The target was an IDEAL domain-containing protein from Bacillaceae.

Target sequence: MEKLKIGDWVYYTGDEQQLEGALGYVDRIIDSYCVIEFVQDYNGKRLNRRKICTIEELIPAKSKSPMTKEDFDTLIDLALATRDFEWCKQLMEQLKGPKNDKVG

Starting nanobody (VHH), numbered sequentially along the chain: QVQLVESGGGSVQAGGSLRLSCAASGRTFSRLNMAWFRQAPGKERENVAVILRKGYNTYYAESVKGRFTISRDNAKNTVYLQMNSLKPEDTAVYYCAASEGYYGDRTDPANYDYWGQGTQVTVSS

Every structure and binding outcome here was computed, and none was measured.

The predicted interaction between the target and the Tyr56Asp+Tyr102Phe mutant suffered. The replacements put an acid in the binder's CDR2 and removed a hydroxyl from CDR3. Neither the mutant nor the starting design could be placed reliably on the target, so contacts could not explain the drop.

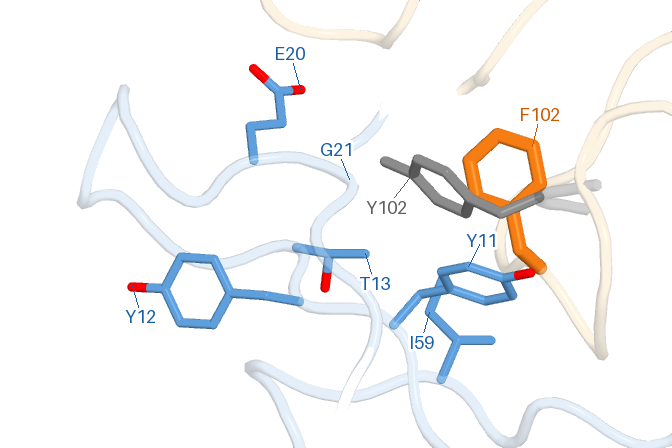
Tyr102Phe, with the old side chain in gray, the new one in orange and target residues, including Tyr11, Thr13 and Glu20, in blue. The close-ups each come from a single predicted structure, whose polar contacts are dashed; the text counts only contacts that most of the models share.

With Tyr103Gln+Arg106His, binding was expected to stay about level with the starting design. CDR3 gave up a phenol ring and a firm positive charge, and the binding position remained uncertain. The starting design stayed the baseline.

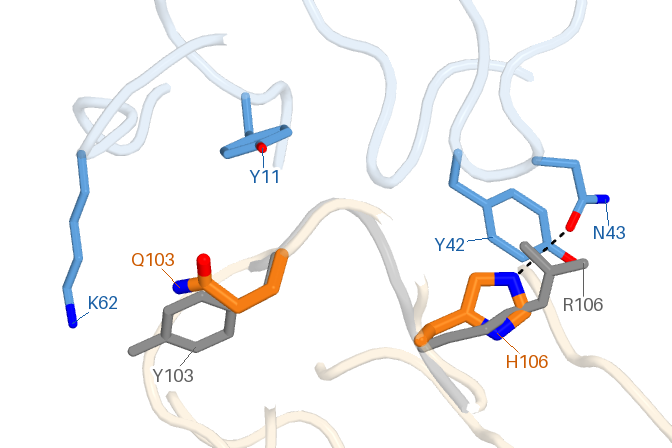
Tyr103Gln+Arg106His with target Tyr11, Tyr42, Asn43 and Lys62.

For Leu52Asp+Tyr56His+Asn57Asp, predicted binding deteriorated. These replacements made CDR2 more acidic and less hydrophobic, but there were no dependable contacts to compare before or after.

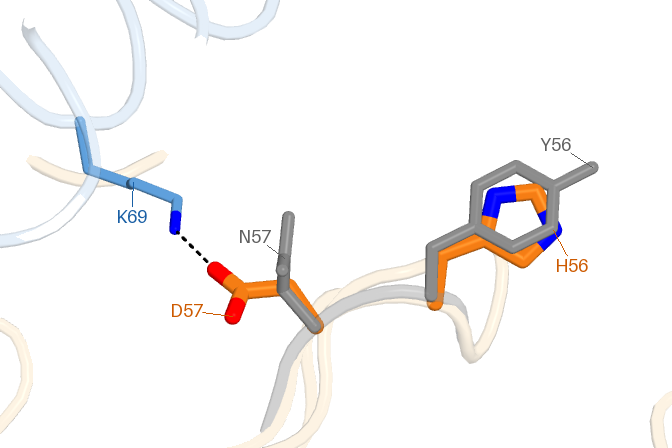
Tyr56His+Asn57Asp near target Lys69, with the baseline overlaid on the mutant's pose.

The Lys54Tyr mutant was predicted to be a stronger binder than the baseline, and took its place. A defined interface appeared, in which the new CDR2 tyrosine hydrogen-bonded to target Asp15 and the backbone of Gly14, and lay against Gln17 and Glu20. A broad ring tipped with a hydroxyl probably suited this polar stretch better than a flexible lysine, despite the acids nearby.

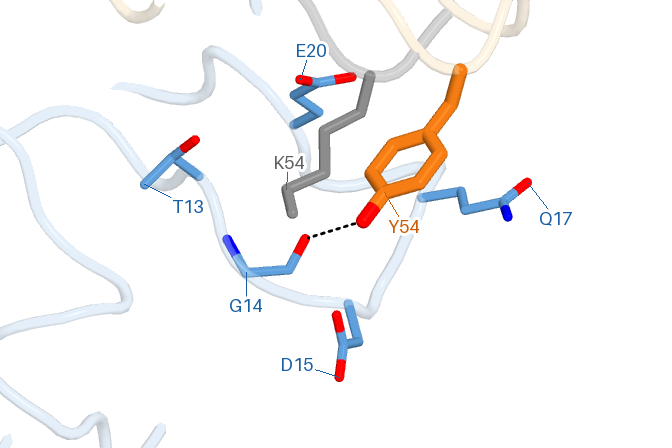
Lys54Tyr with target Gly14, Asp15, Gln17 and Glu20.

The modelled interaction suffered badly with Arg53Gly+Asn57Gln. Binder Arg53 had hydrogen-bonded to target Thr13 and formed a salt bridge with Glu20. Binder Asn57 had hydrogen-bonded to the target backbone at Gln17, Gln18 and Glu20 while resting on Tyr42. The mutant had no reliable pose, perhaps because glycine removed one side chain's bonds or because the longer glutamine misplaced the other's.

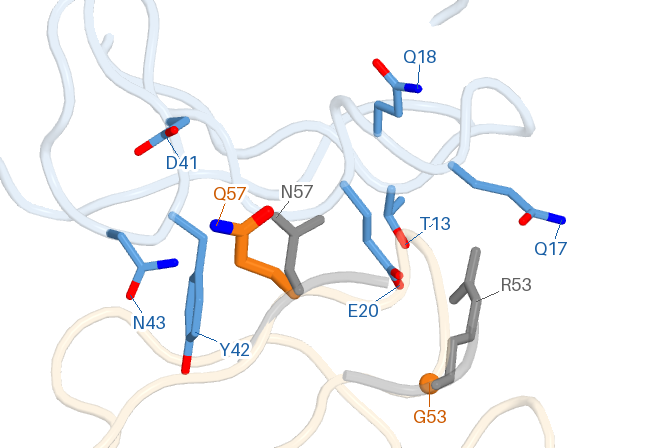
Arg53Gly+Asn57Gln overlaid on the baseline pose, with target Thr13, Gln17, Gln18, Glu20 and Tyr42.

With Leu52Ile+Tyr54Asp, binding was expected to fall far below the baseline. Binder Leu52 had packed against target Glu20 and Tyr42, and isoleucine branches differently. Aspartate at 54 removed the ring and may have been repelled by target Asp15 and Glu20. Either change could explain why the complex became poorly defined.

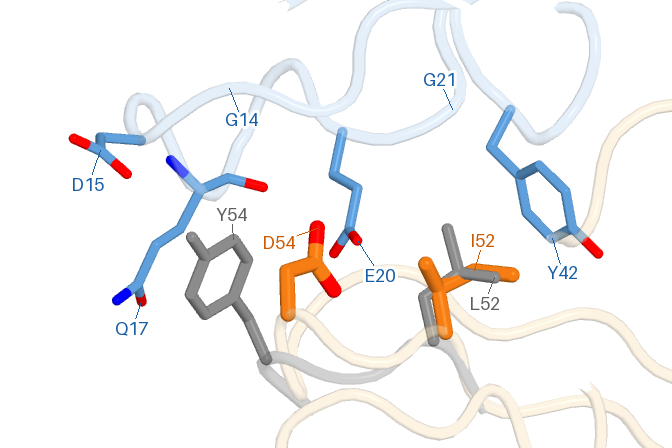
Leu52Ile+Tyr54Asp overlaid on the baseline pose, with target Asp15, Gln17, Glu20 and Tyr42.

For Arg53Lys+Gly101Arg, predicted binding improved, and both replacements joined the baseline. Binder Lys53 kept arginine's hydrogen bonds to target Thr13 and its salt bridge with Glu20, and also packed against that glutamate. In CDR3, Arg101 leaned on target Ile59, which glycine had only grazed, plausibly using the aliphatic part of its side chain. Binder Tyr54 also gained a backbone hydrogen bond to target Glu20. Neither replacement was tested alone.

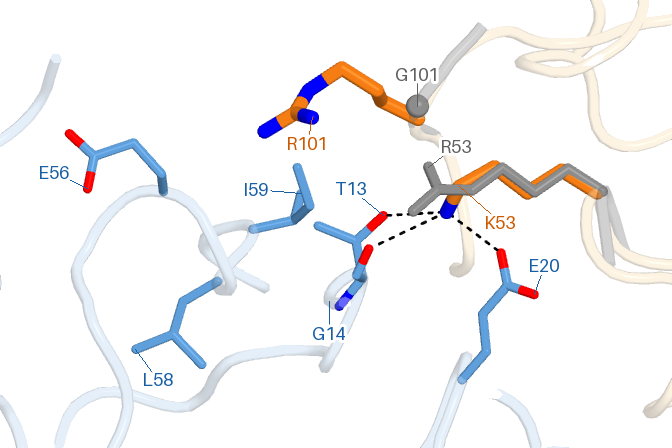
Arg53Lys+Gly101Arg with target Thr13, Glu20, Glu56 and Ile59.

The Ser99Val+Ala110Ser mutant was predicted to be a much weaker binder than the baseline. Neither original CDR3 residue had made a lasting contact with the target, yet the mutant lacked a settled pose. An indirect effect on loop shape was one possible cause.

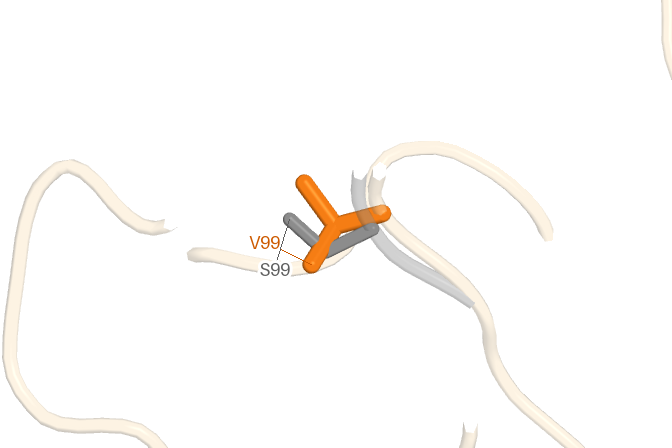
Ser99Val overlaid on the baseline pose, with no target residue near enough to draw.

The computed interaction between the target and Asn33Arg+Tyr103Pro suffered heavily. Binder Tyr103 had nestled against target Tyr11, Thr13, Glu20, Gly21 and Ile59, hydrogen-bonding to Thr13 and Glu20, whereas proline made no persistent contact. In CDR1, where Asn33 had only brushed target Glu20, Arg33 formed a salt bridge with it and a hydrogen bond to Thr13, while binder Lys53 lost those same interactions. New packing by binder Tyr59 on target Tyr42, and by binder Tyr102 on target Tyr11 and Gly21, apparently did not compensate.

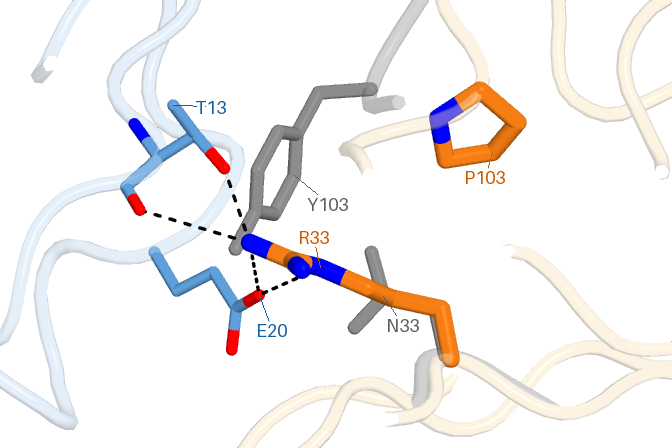
Asn33Arg+Tyr103Pro near target Thr13 and Glu20, with the baseline overlaid on the mutant's pose.

For Lys53Pro+Tyr103Gly, predicted binding deteriorated sharply. Both replacements removed side chains that had held target Thr13 and Glu20, and no clear binding position remained. Rigid proline and flexible glycine may also have reshaped their loops.

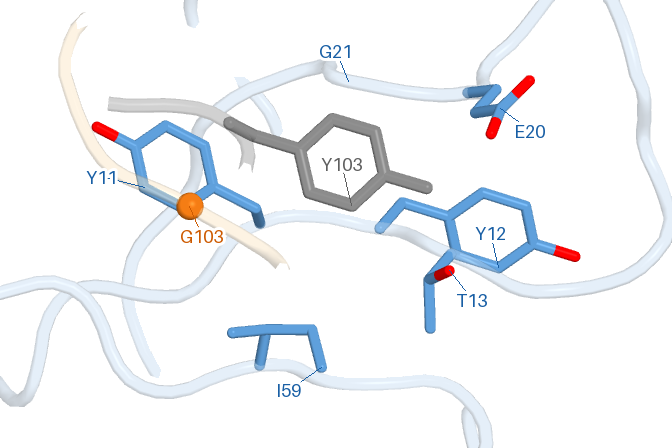
Tyr103Gly overlaid on the baseline pose, with target Tyr11, Thr13, Glu20 and Ile59.

The Tyr54Lys mutant was modelled as a far weaker binder than the baseline. Restoring the original lysine removed the ring that lay against target Asp15, Gln17 and Glu20, and the pose became uncertain again. This single replacement suggested that packing mattered more here than complementary charge.

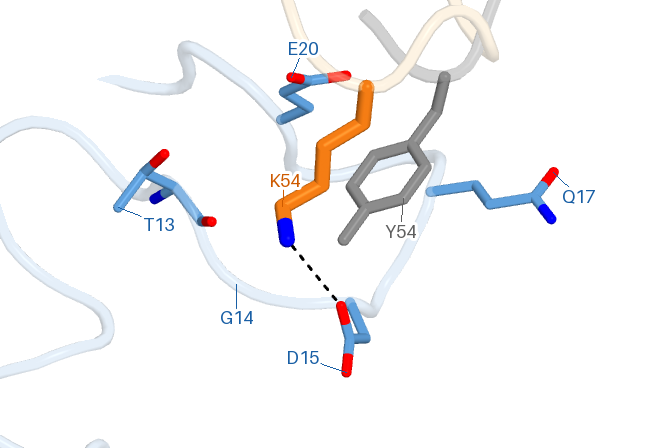
Tyr54Lys with target Gly14, Asp15, Gln17 and Glu20.

The predicted interaction suffered greatly with Tyr56His+Gly104Lys. Binder Tyr56 had hydrogen-bonded to target Gln17 and covered the helical Gln17 and Gln18, while binder Gly104 had just reached target Tyr11. The mutant could not be placed reliably. Histidine may have covered too little, or lysine may have crowded CDR3.

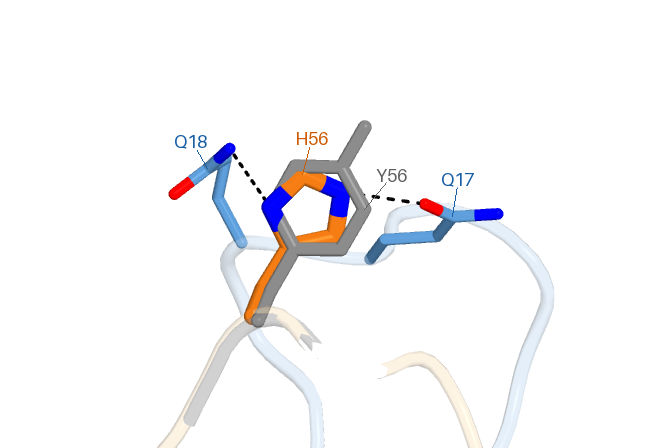
Tyr56His with target Gln17 and Gln18.

With Ser99Val+Thr107Asp+Ala110Ser, binding was expected to drop steeply from the baseline. None of these CDR3 positions had steadily engaged the target, so contacts did not explain the loss of a defined pose. Adding Thr107Asp did not rescue the pair tried earlier.

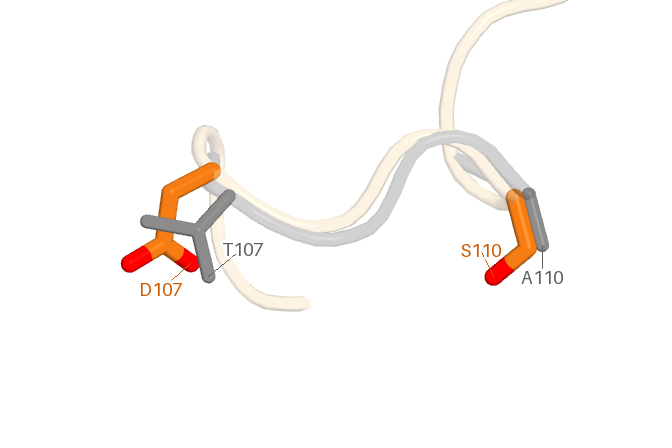
Thr107Asp+Ala110Ser overlaid on the baseline pose, with no target residue near enough to draw.

For Lys53Arg+Gly104Thr, computed binding deteriorated severely. Binder Lys53 had bonded to target Thr13 and Glu20, but the mutant gave no trustworthy contacts. Arginine had served the same partners in an earlier baseline, so suspicion fell on Gly104Thr. CDR3 may have needed glycine's small size or backbone freedom next to Tyr103, though position 104 was never changed alone.

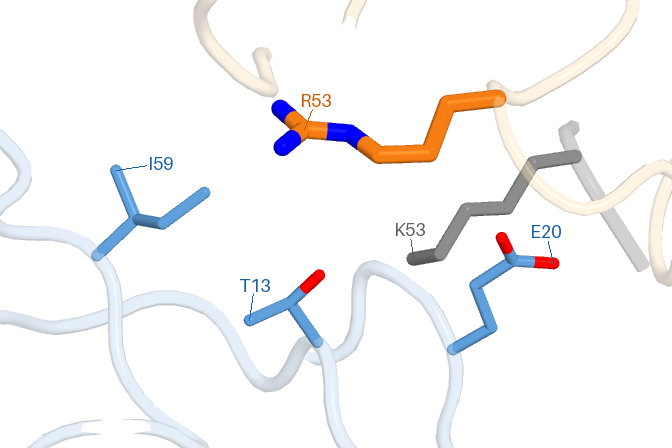
Lys53Arg with target Thr13, Glu20 and Ile59.

The Val50Gly+Tyr103Met mutant was predicted to bind far more weakly than the baseline. Glycine removed a side chain that had lightly touched target Tyr42. Methionine lacked tyrosine's flat ring and hydroxyl, which probably underlay its packing and hydrogen bonds at target Thr13 and Glu20. No dependable pose emerged.

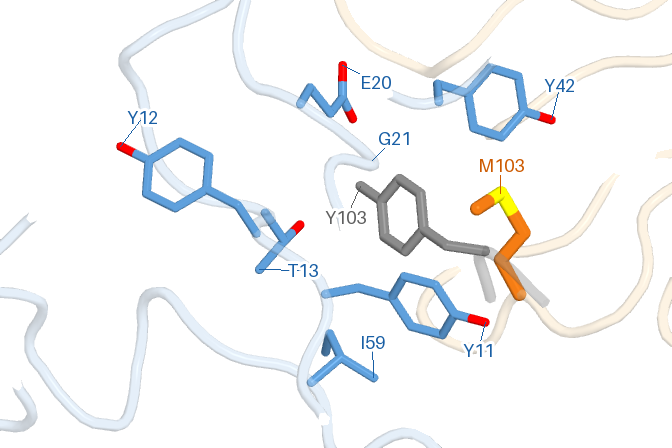
Tyr103Met overlaid on the baseline pose, with target Tyr11, Thr13, Glu20 and Ile59.

The modelled interaction suffered badly with Ser99Val alone. Binder Ser99 had no regular partner on the target, yet swapping it for a branched, nonpolar residue was enough to unsettle the pose. This could account for the earlier losses involving Val99, although contacts offered no mechanism.

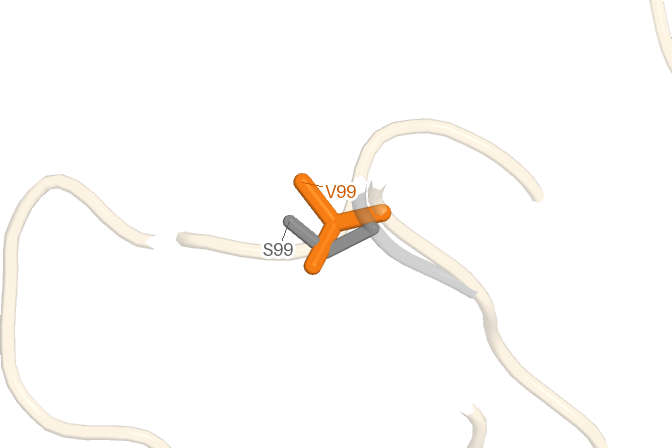
Ser99Val overlaid on the baseline pose, with no target residue within drawing range.

With Asn33Ala+Ser99Val+Thr107Asp, binding was expected to rise far above the baseline, and all three replacements were carried forward. None of the new residues steadily touched the target. Elsewhere, binder Lys53 traded its salt bridge with target Glu20 for a backbone hydrogen bond, and binder Tyr54 regained its bond to the backbone of target Gly14.

Val99 had fared poorly in every mutant that kept Asn33, including one with Asp107. The smaller Ala33 may therefore have made room for valine and let the loops settle, but its contribution was never isolated.

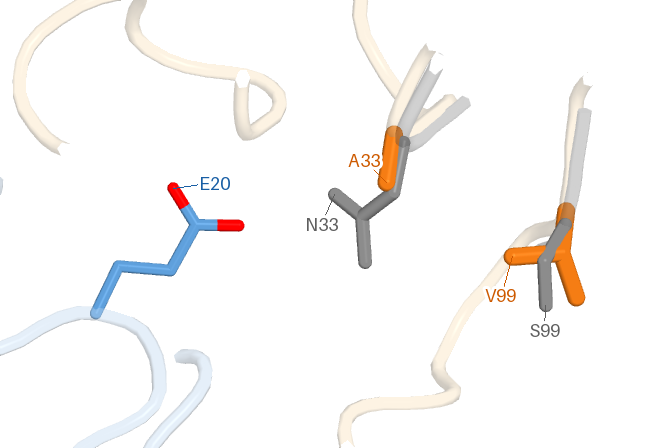
Asn33Ala+Ser99Val with target Glu20.

For Leu52Lys+Tyr103Trp, predicted binding deteriorated sharply from the new baseline. Lysine put a charge where leucine had packed against target Glu20 and Tyr42. Tryptophan stayed aromatic but lacked the hydroxyl, and may have been too bulky for the site around target Tyr11, Thr13 and Ile59. The pose became uncertain, and the two effects could not be separated.

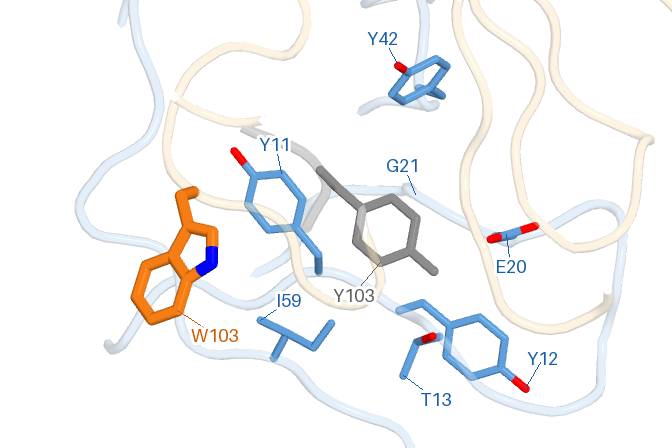
Tyr103Trp overlaid on the baseline pose, with target Tyr11, Thr13, Glu20 and Ile59.

The best design overall was Asn33Ala+Arg53Lys+Lys54Tyr+Ser99Val+Gly101Arg+Thr107Asp. Its predicted binding was far better than that of the starting design, and its interface was modelled with moderate confidence.

Final sequence: QVQLVESGGGSVQAGGSLRLSCAASGRTFSRLAMAWFRQAPGKERENVAVILKYGYNTYYAESVKGRFTISRDNAKNTVYLQMNSLKPEDTAVYYCAAVERYYGDRDDPANYDYWGQGTQVTVSS

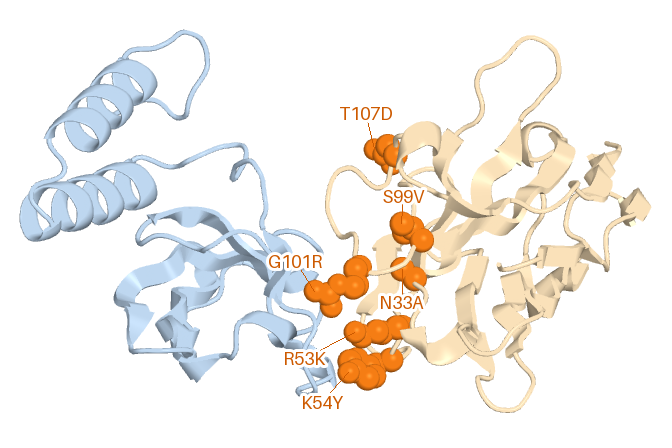
The final complex, with the target in pale blue, the binder in pale orange and side chains that differ from the start as orange spheres.

The predictions favored a binder that surrounded target Glu20 and the Thr13 loop with CDR2 and CDR3. The clearest preference was for tyrosine over lysine at binder position 54, supplying a ring and a hydroxyl. Tyr103 offered similar chemistry across target Tyr11, Thr13, Glu20 and Ile59, and a long hydrogen-bond donor at binder position 53 reached target Thr13. Around them, the binder's hydrophobic Val50 and Leu52, along with Arg106, met target Tyr42. Its aromatic Tyr56 covered target Gln17 and Gln18, the short amide of its Asn57 bonded to target backbone, and its Arg101 rested on target Ile59.

Once an interface had formed, the predictions disfavored every mutant that replaced binder Leu52, Tyr54, Tyr56, Asn57, Tyr103 or Gly104, or put glycine or proline at 53, although only position 54 among these was tested alone. They also argued against Val99 by itself, favoring it only in the company of Ala33 and Asp107.